# A nanobody interface with a HIT domain-containing protein

## The starting design

The starting design was a 117-residue nanobody (VHH) set against a helix and a neighbouring loop of its target, a HIT domain-containing protein from Actinomycetes. All structures and binding effects described here were computed by structure prediction, and none was measured in a laboratory.

Target sequence: MREDASLNSVQRENDTCYVRLDNYPAAEGHVEVVPKRHVVSFFELTPREVLDAYALLVESQAELNSTHQPDGYTIGVNEGRAAGRTIDHLHIHLVPRHDGDVADPRGGIRQVLPGPSPDEWAG

Starting nanobody: EVQLVESGGGLVQPGRSLTLSCAASGFTLSKYVTGWYRQAPGKQRELVAAIYKSVSIEADSVKGRFTISRDNAKNSIYLQMNSLRPEDTALYYCAADPISRAGLTYWGQGTQVTVSS

Backbone model:
């Protein structure tokens, strides 16, 4: 399922998945890998869809390395409403990261919930 | 020009083995999801196996019996088919799905596998 074409364009595709620009990017170059079949959950992907999605993530990362030269990536899925899903169609996010884009990036995904400081477990 | 050429099909008895080969030209096979499909008379084409980088998958109907592999130096993929059954009889196609804005899949001509006594 595509979003409004005036905000996005399809970047790449293969047999079962495609890549599009995120409508509300967290960082410049933020893209999403999306299955063509209407599927809501990451855990309901077929093996072919998993392989295809991985291939598109690899290709997108190679292009972003060339165009944006990020220092890292955050990759993830908001699985379920409790994890922040707002659209009932699976999106695998690929977010380019640069040194200094946040003050303390340690832990990454841990920061979606309150929890111990990185100083408590990272030393 | 992109081409995929299958070979290795034939007539074999049940329980025997066969190896299919697919040579690619005009593109680097290892950069894309590539694999094998098959179509039996009167049936829809189905995925048999696919490979990308070091990851491979096989359809449930052939898992444990068929193995896909790739030789990057020969720009080729292979399908090792063991413990062949009559229901494996089909035209087997090599396919590559190069990532492009057009989403175009490339297919070989197919190689026939017939499993019969």
């Amino acid at each position: 399922m595509r979003e409004d074409a005036s905000l996005n364009s399809v970047q790449r595709e293969n047999d079962t998945c495609y890549v599009r620009l995120d409508n509300y990017p967290a960082a410049e170059g933020h893209v999403e890998v999306v299955p063509k079949r209407h599927v809501v959950s990451f855990f309901e992907l077929t093996p072919r869809e998993v392989l295809d999605a991985y291939a598109l993530l690899v290709e997108s990362q190679a292009e972003l390395n060339s165009t944006h030269q990020p220092d890292g990536y955050t990759i993830g899925v908001n699985e379920g409403r409790a994890a922040g899903r707002t659209i009932d169609h699976l999106h695998i996010h690929l977010v380019p990261r640069h040194d200094g884009d946040v003050a303390d990036p340690r832990g990454g995904i841990r920061q979606v919930l309150p929890g111990p400081s990185p100083d408590e477990w990272a030393g | 020009e992109v081409q995929l050429v299958e070979s290795g099909g034939g007539l074999v008895q049940p329980g025997r083995s066969l190896t299919l080969s697919c040579a690619a030209s005009g593109f680097t096979l290892s950069k894309y999801v590539t694999g094998w499909y098959r179509q039996a008379p009167g049936k829809q084409r189905e995925l048999v196996a696919a490979i990308y980088k070091s990851v491979s998958i096989e359809a449930d109907s052939v898992k444990g019996r068929f193995t896909i592999s790739r030789d990057n130096a020969k720009n080729s993929i292979y399908l090792q088919m063991n413990s062949l059954r009559p229901e494996d009889t089909a035209l087997y196609y090599c396919a590559a799905d190069p990532i492009s804005r057009a989403g175009l899949t490339y297919w070989g001509q197919g190689t026939q596998v017939t499993v019969s006594s």

Residues are numbered sequentially along each chain, without an antibody numbering scheme, and belong to the binder unless assigned to the target.

CDR2 lay along the helix. Y52 covered target L51, Y54, A55 and V58, K53 leaned on target Y54 and V58, and I57 met target P47, R48 and L51. V55 and the CDR1 residue V33 also touched target L51. From the framework, Y37 hydrogen-bonded to target R48 and L47 rested against it. In CDR3, D97 formed a salt bridge with that arginine but lay near the like charges of target D15 and D52, while I99 reached target R12, L56 and E59.

## The helix face around target L51

The first mutant combined V33I, Y52F and V55L, and the modelled interface improved. I33 extended to target A55, and L55 to target V50 and Y54, while both kept their hold on target L51. F52 retained the tyrosine's partners without its hydroxyl. Fuller coverage of this nonpolar face probably outweighed the contacts lost between D97 and target D15 and between I99 and target R12, although no single edit could be credited. All three were carried forward.

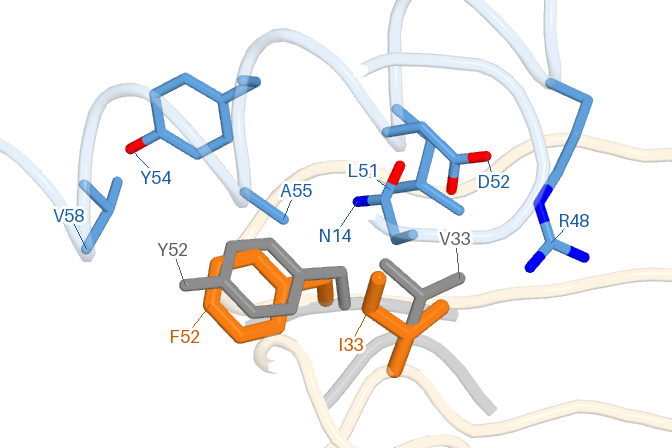
Y52F and V33I near target L51, Y54, A55 and V58, with old side chains in gray, new ones in orange and target residues in blue. These views use one predicted model apiece and draw its polar contacts as dashes; the text counts only contacts that most of the models share.

With K31R, K53R and I57L, the predicted effect relative to the best design so far was negative. Position 31 had no lasting contact with either side chain. R53 kept target V58 but lost target Y54, and L57 no longer reached target R48. Thinner packing along the helix may have been responsible, and the mutant was set aside.

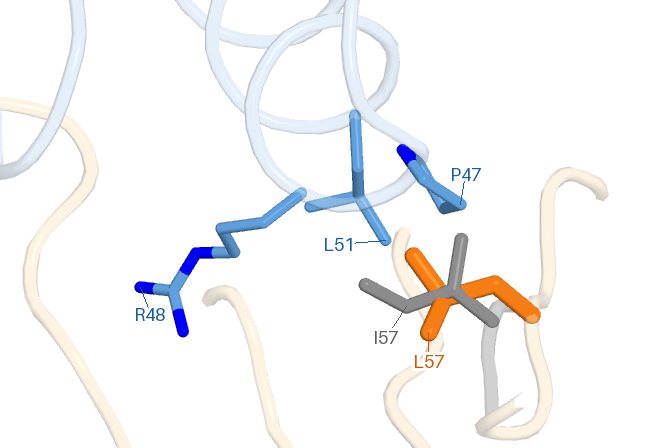
I57L beside target P47, R48 and L51.

The mutant carrying K53L, I99R and R101F came out behind in the prediction. L53 preserved the lysine's contacts, which pointed to CDR3 as the likelier cause. R99 left target A55, L56 and E59 for a salt bridge with target D15. R101 had previously made that bridge and touched target E13 and N14, whereas F101 found no stable partner. In effect, the charge pair changed hands while packing was lost.

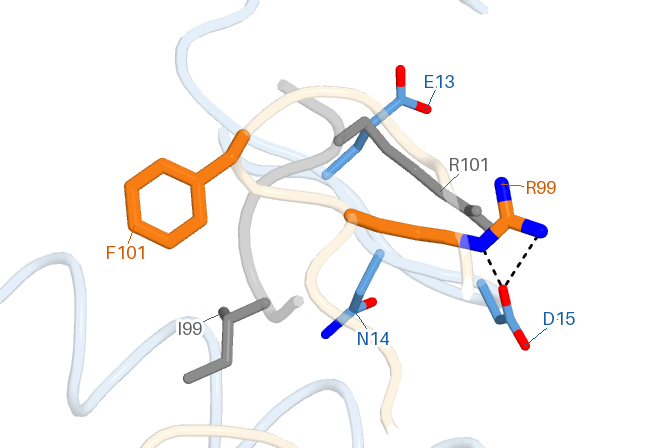
I99R and R101F near target E13, N14 and D15, with the old binder laid onto the new pose.

F52V, K53I and S100K together were predicted to be strongly deleterious. The nanobody could not be placed reliably, so there were no new contacts to interpret. Valine is probably too small to span the surface from target L51 to V58 that F52 had covered. S100 had only grazed target E13 and E59, and the parts played by K100 and I53 were unknown.

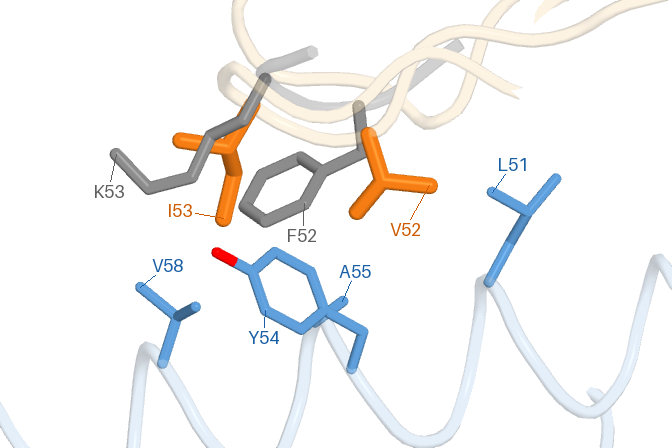
F52V and K53I with target L51, Y54, A55 and V58.

When F52M, I99G and R101N were introduced, the modelled interaction became much weaker, and no dependable binding arrangement emerged. The edits exchanged a rigid ring on the helix for a flexible chain, removed the side chain resting on target A55, L56 and E59, and neutralised the partner of target D15. Any of these could have contributed.

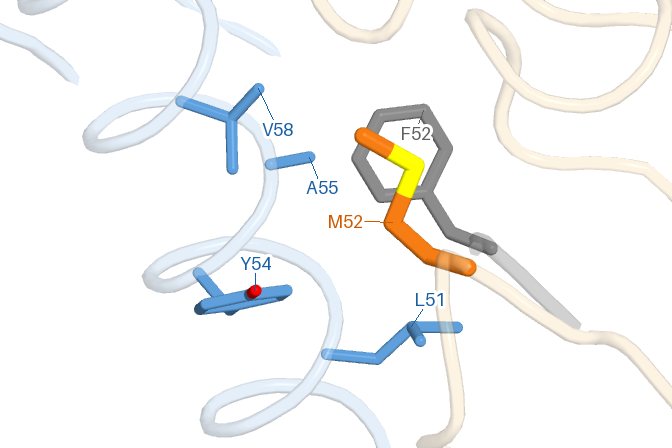
F52M alongside target L51, Y54, A55 and V58.

A50R, F52W and K53R made the modelled interface deteriorate sharply, leaving the nanobody's position uncertain. A50 had just brushed target L51, which F52 also contacted. A long, charged arginine and a larger ring may have crowded that leucine, though no trustworthy contacts were available to confirm this.

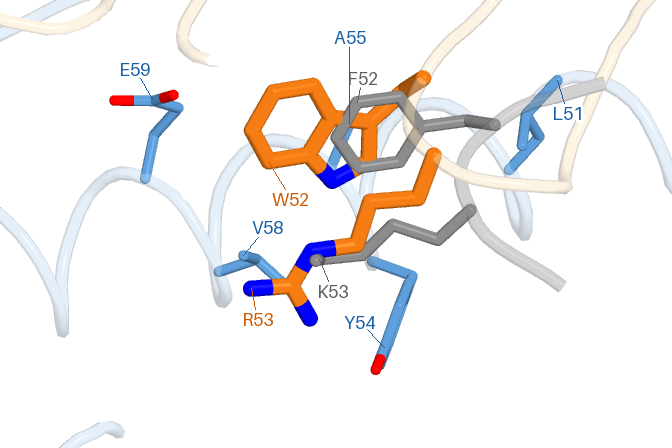
F52W and K53R near target L51, Y54, V58 and E59.

A mutant with I33L, A50I and I57H fell far behind in the prediction and had no well-defined placement. All three original residues had bordered target L51. Altered branching at 33, added bulk at 50 and a polar ring at 57 plausibly spoiled the fit around it, even with F52 retained.

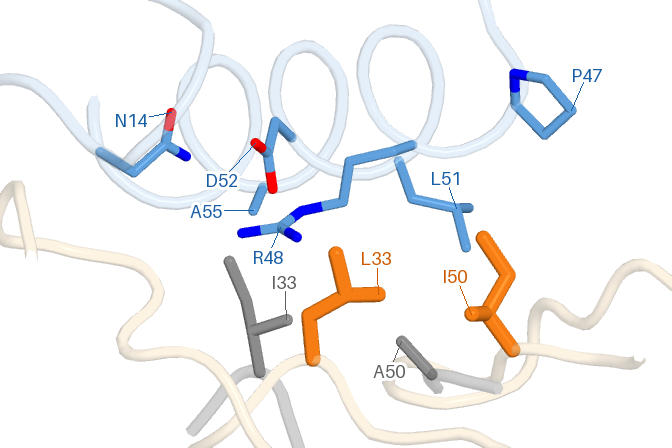
I33L and A50I among target P47, R48, L51, D52 and A55.

## Contacts across the helix and towards target E59

K53R, I99V and T105S were jointly predicted to be beneficial. The smaller V99 kept isoleucine's contacts with target A55, L56 and E59 and gained a backbone hydrogen bond to target N14. R53 had the same partners as the lysine, and position 105 remained out of steady contact. Valine may have let CDR3 settle closer to the target loop, but its effect was not isolated. This mutant became the best design so far.

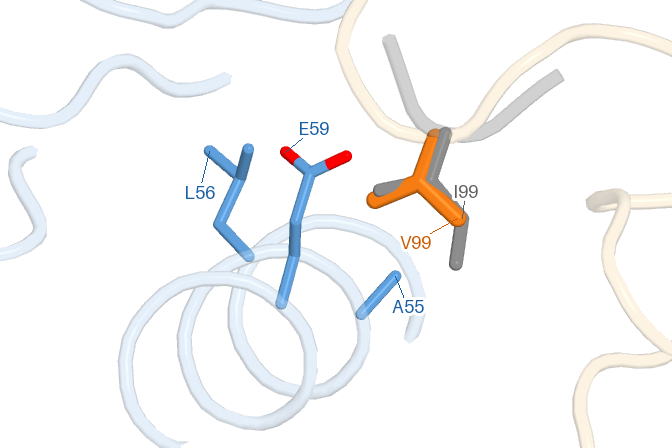
I99V beside target A55, L56 and E59.

On that background, A50D, F52L and S100G had a strongly negative predicted effect. With no credible complex to inspect, only the earlier contacts offered clues. Aspartate brought a charge near the nonpolar target L51, and leucine offered the helix less surface than F52. Glycine removed the hydroxyl of S100, a residue that by then touched target R12 and hydrogen-bonded to target E59.

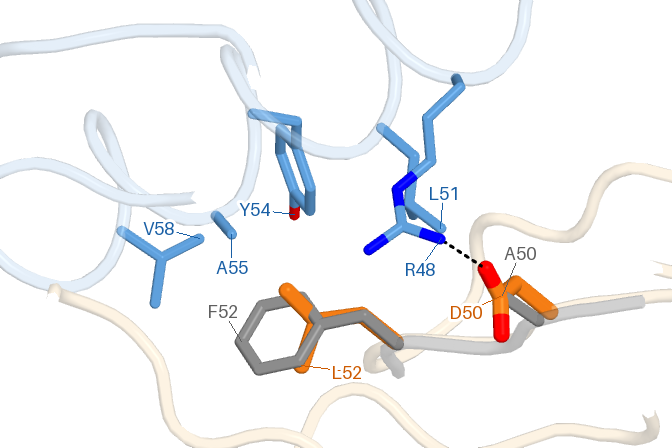
F52L and A50D with target R48, L51, Y54, A55 and V58.

The combination of F52W, V99T and S100H greatly weakened the modelled interaction, and the binding geometry was unresolved. Tryptophan may have been too bulky for the phenylalanine site. Threonine resembles valine in shape but would bring a hydroxyl towards target A55 and L56, and histidine might not reproduce serine's bond to target E59.

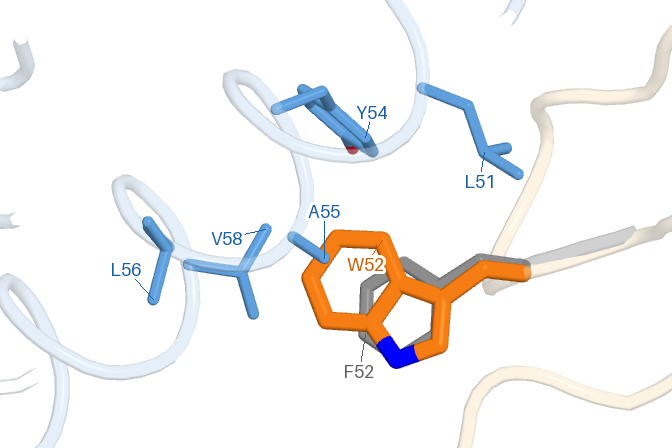
F52W near target L51, Y54, A55 and V58, with the mutant laid onto the earlier design's pose.

After the edits L55R, V99K and R101I, the modelled interface deteriorated severely, and no orientation could be trusted. L55 had sat against target V50, L51 and Y54, and V99 against target A55 and L56, so both new charges faced largely nonpolar surfaces. That seemed a likelier cause than the loss of R101, which by this stage only skimmed target E13.

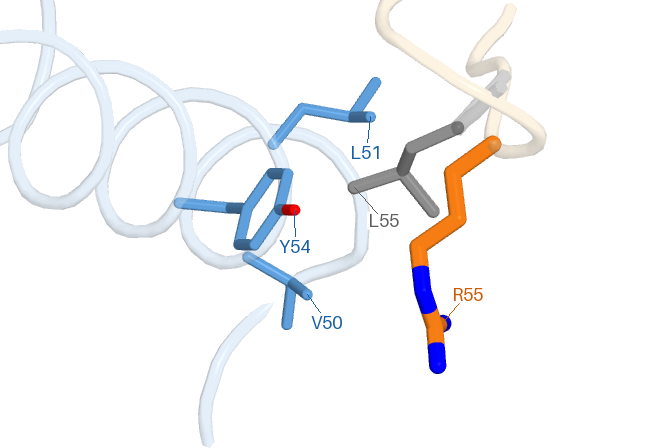
L55R next to target V50, L51 and Y54.

The I33V, R53S and V99L mutant came out behind in the prediction. V33 lost target A55, S53 fell short of target Y54 and V58, and L99 gave up target A55 and L56 along with the backbone bond to target N14. Elsewhere, L55 parted from target V50 and S100 lost its bond to target E59. A new backbone bond from S100 to target E13, and contact between L47 and target R48, apparently did not offset the reduced helix coverage.

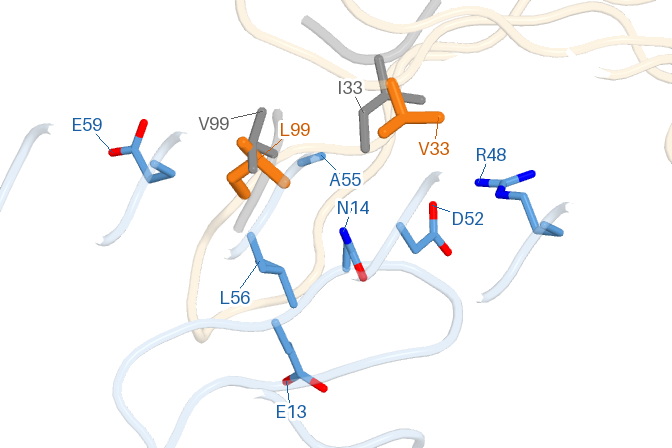
V99L and I33V among target N14, A55, L56 and E59.

For I33F, R53Q and S100G, the predicted effect was strongly negative. The complex was too uncertain for its contacts to explain why. A phenyl ring may not have fitted where I33 met target L51 and A55, while glycine could have loosened CDR3 near target E59. Glutamine also shortened the side chain that had reached target Y54 and V58.

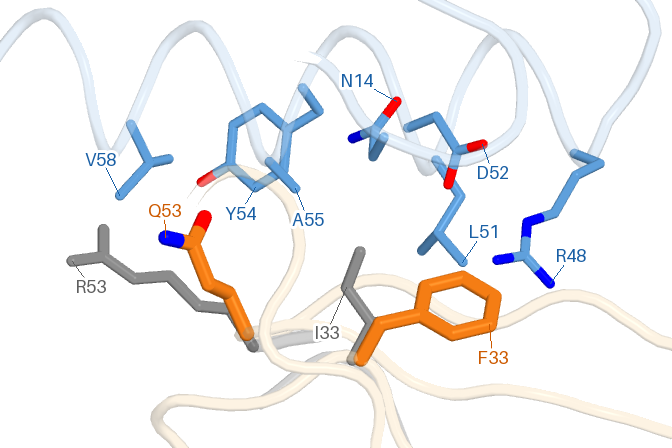
I33F and R53Q near target L51, Y54, A55 and V58, with the mutant superimposed on the earlier design's pose.

## CDR3 between the helix and the target loop

R53L, I57V and V99P were together predicted to be roughly neutral. L53 still lay against target Y54 and V58, suggesting that this contact needed no positive charge. P99 kept target E59 and the backbone bond to target N14, but lost target A55 and L56. V57 lost target R48, L55 lost target V50, and S100 lost target R12. The contacts did not explain why these losses cost so little, and the edits were not retained.

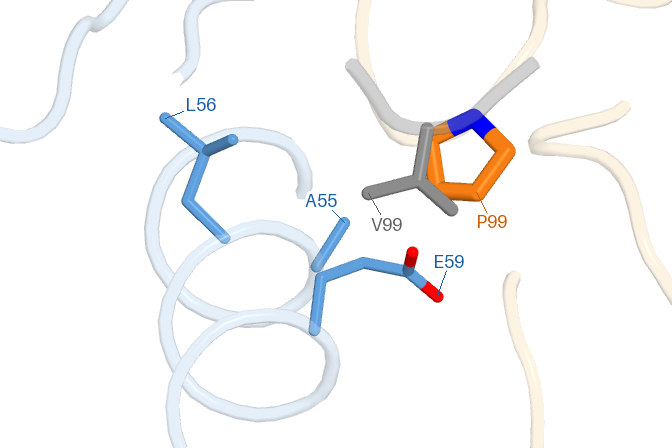
V99P beside target A55, L56 and E59.

The single edit P98H strengthened the modelled interaction. Proline had made no persistent contact, and histidine itself only brushed target N14 and E59. Further along CDR3, however, S100 and A102 gained backbone-to-backbone hydrogen bonds with target E13, and A102 also settled against that residue. The benefit therefore appeared indirect: removing proline's constraint may have let the two main chains align. H98 was incorporated into the best design so far.

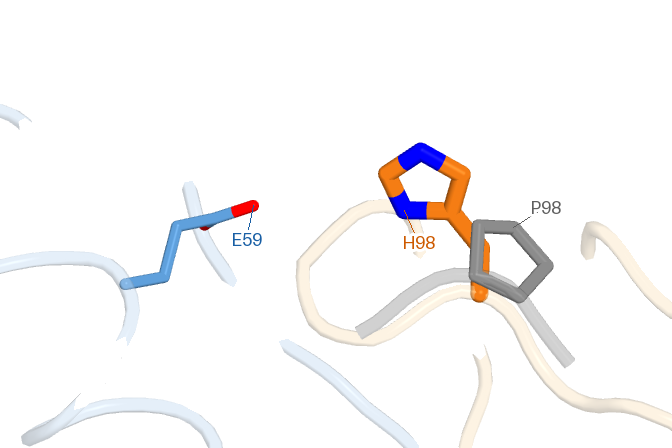
P98H with target E59.

A mutant bearing F52Y, R53H and V99N came out far behind in the prediction. Y52 kept the same partners as phenylalanine, but H53 lost target Y54, and N99 lost target A55 and the backbone bond to target N14. S100 also lost its hydrogen bonds to target E13 and E59. A polar amide at a mostly nonpolar site may have unseated CDR3, although the other edits could have contributed.

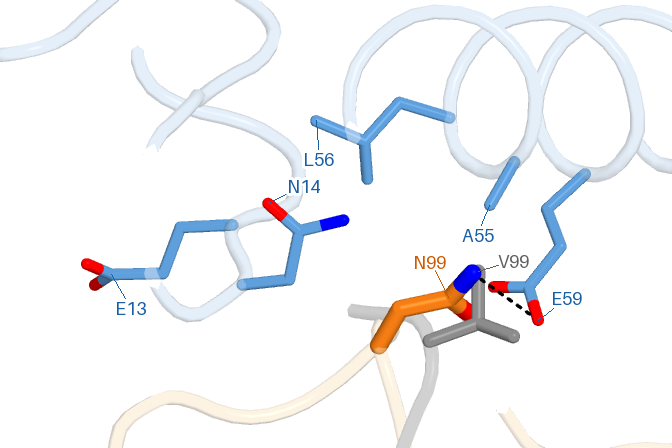
V99N among target E13, N14, A55, L56 and E59.

## The interface as a whole

The best design overall carried V33I, Y52F, K53R, V55L, P98H, I99V and T105S. It came out far ahead of the starting nanobody in the prediction, and its interface was modelled with moderate confidence.

Final nanobody: EVQLVESGGGLVQPGRSLTLSCAASGFTLSKYITGWYRQAPGKQRELVAAIFRSLSIEADSVKGRFTISRDNAKNSIYLQMNSLRPEDTALYYCAADHVSRAGLSYWGQGTQVTVSS

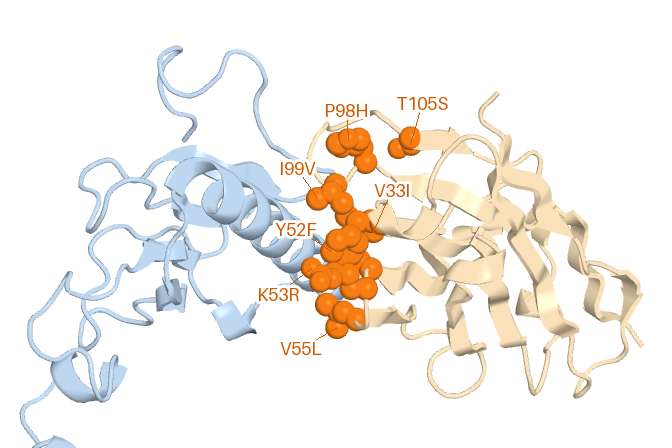
The whole final complex, with the target in pale blue, the binder in pale orange and side chains that differ from the start as orange spheres.

On the helix, the predictions favored a closely fitted nonpolar surface of I33, F52, L55 and I57 around target L51. Position 53 appeared to need enough reach to cover target Y54 and V58, which arginine, lysine and leucine could each supply. Y37 and D97 provided a hydrogen bond and a salt bridge to target R48.

In CDR3, they favored a compact nonpolar residue at 99, valine in the best design, and a serine at 100 that could hydrogen-bond to target E59. Histidine was preferred to proline at 98, with the backbone from 99 to 102 bonding to target E13 and N14.

The predictions disfavored combinations that replaced F52, enlarged A50, put a ring at 33 or 57, placed a charge at 55, or exchanged S100. The same held for polar or charged residues, glycine or leucine at 99. Because these edits always came in groups, each is a caution rather than a separately established rule.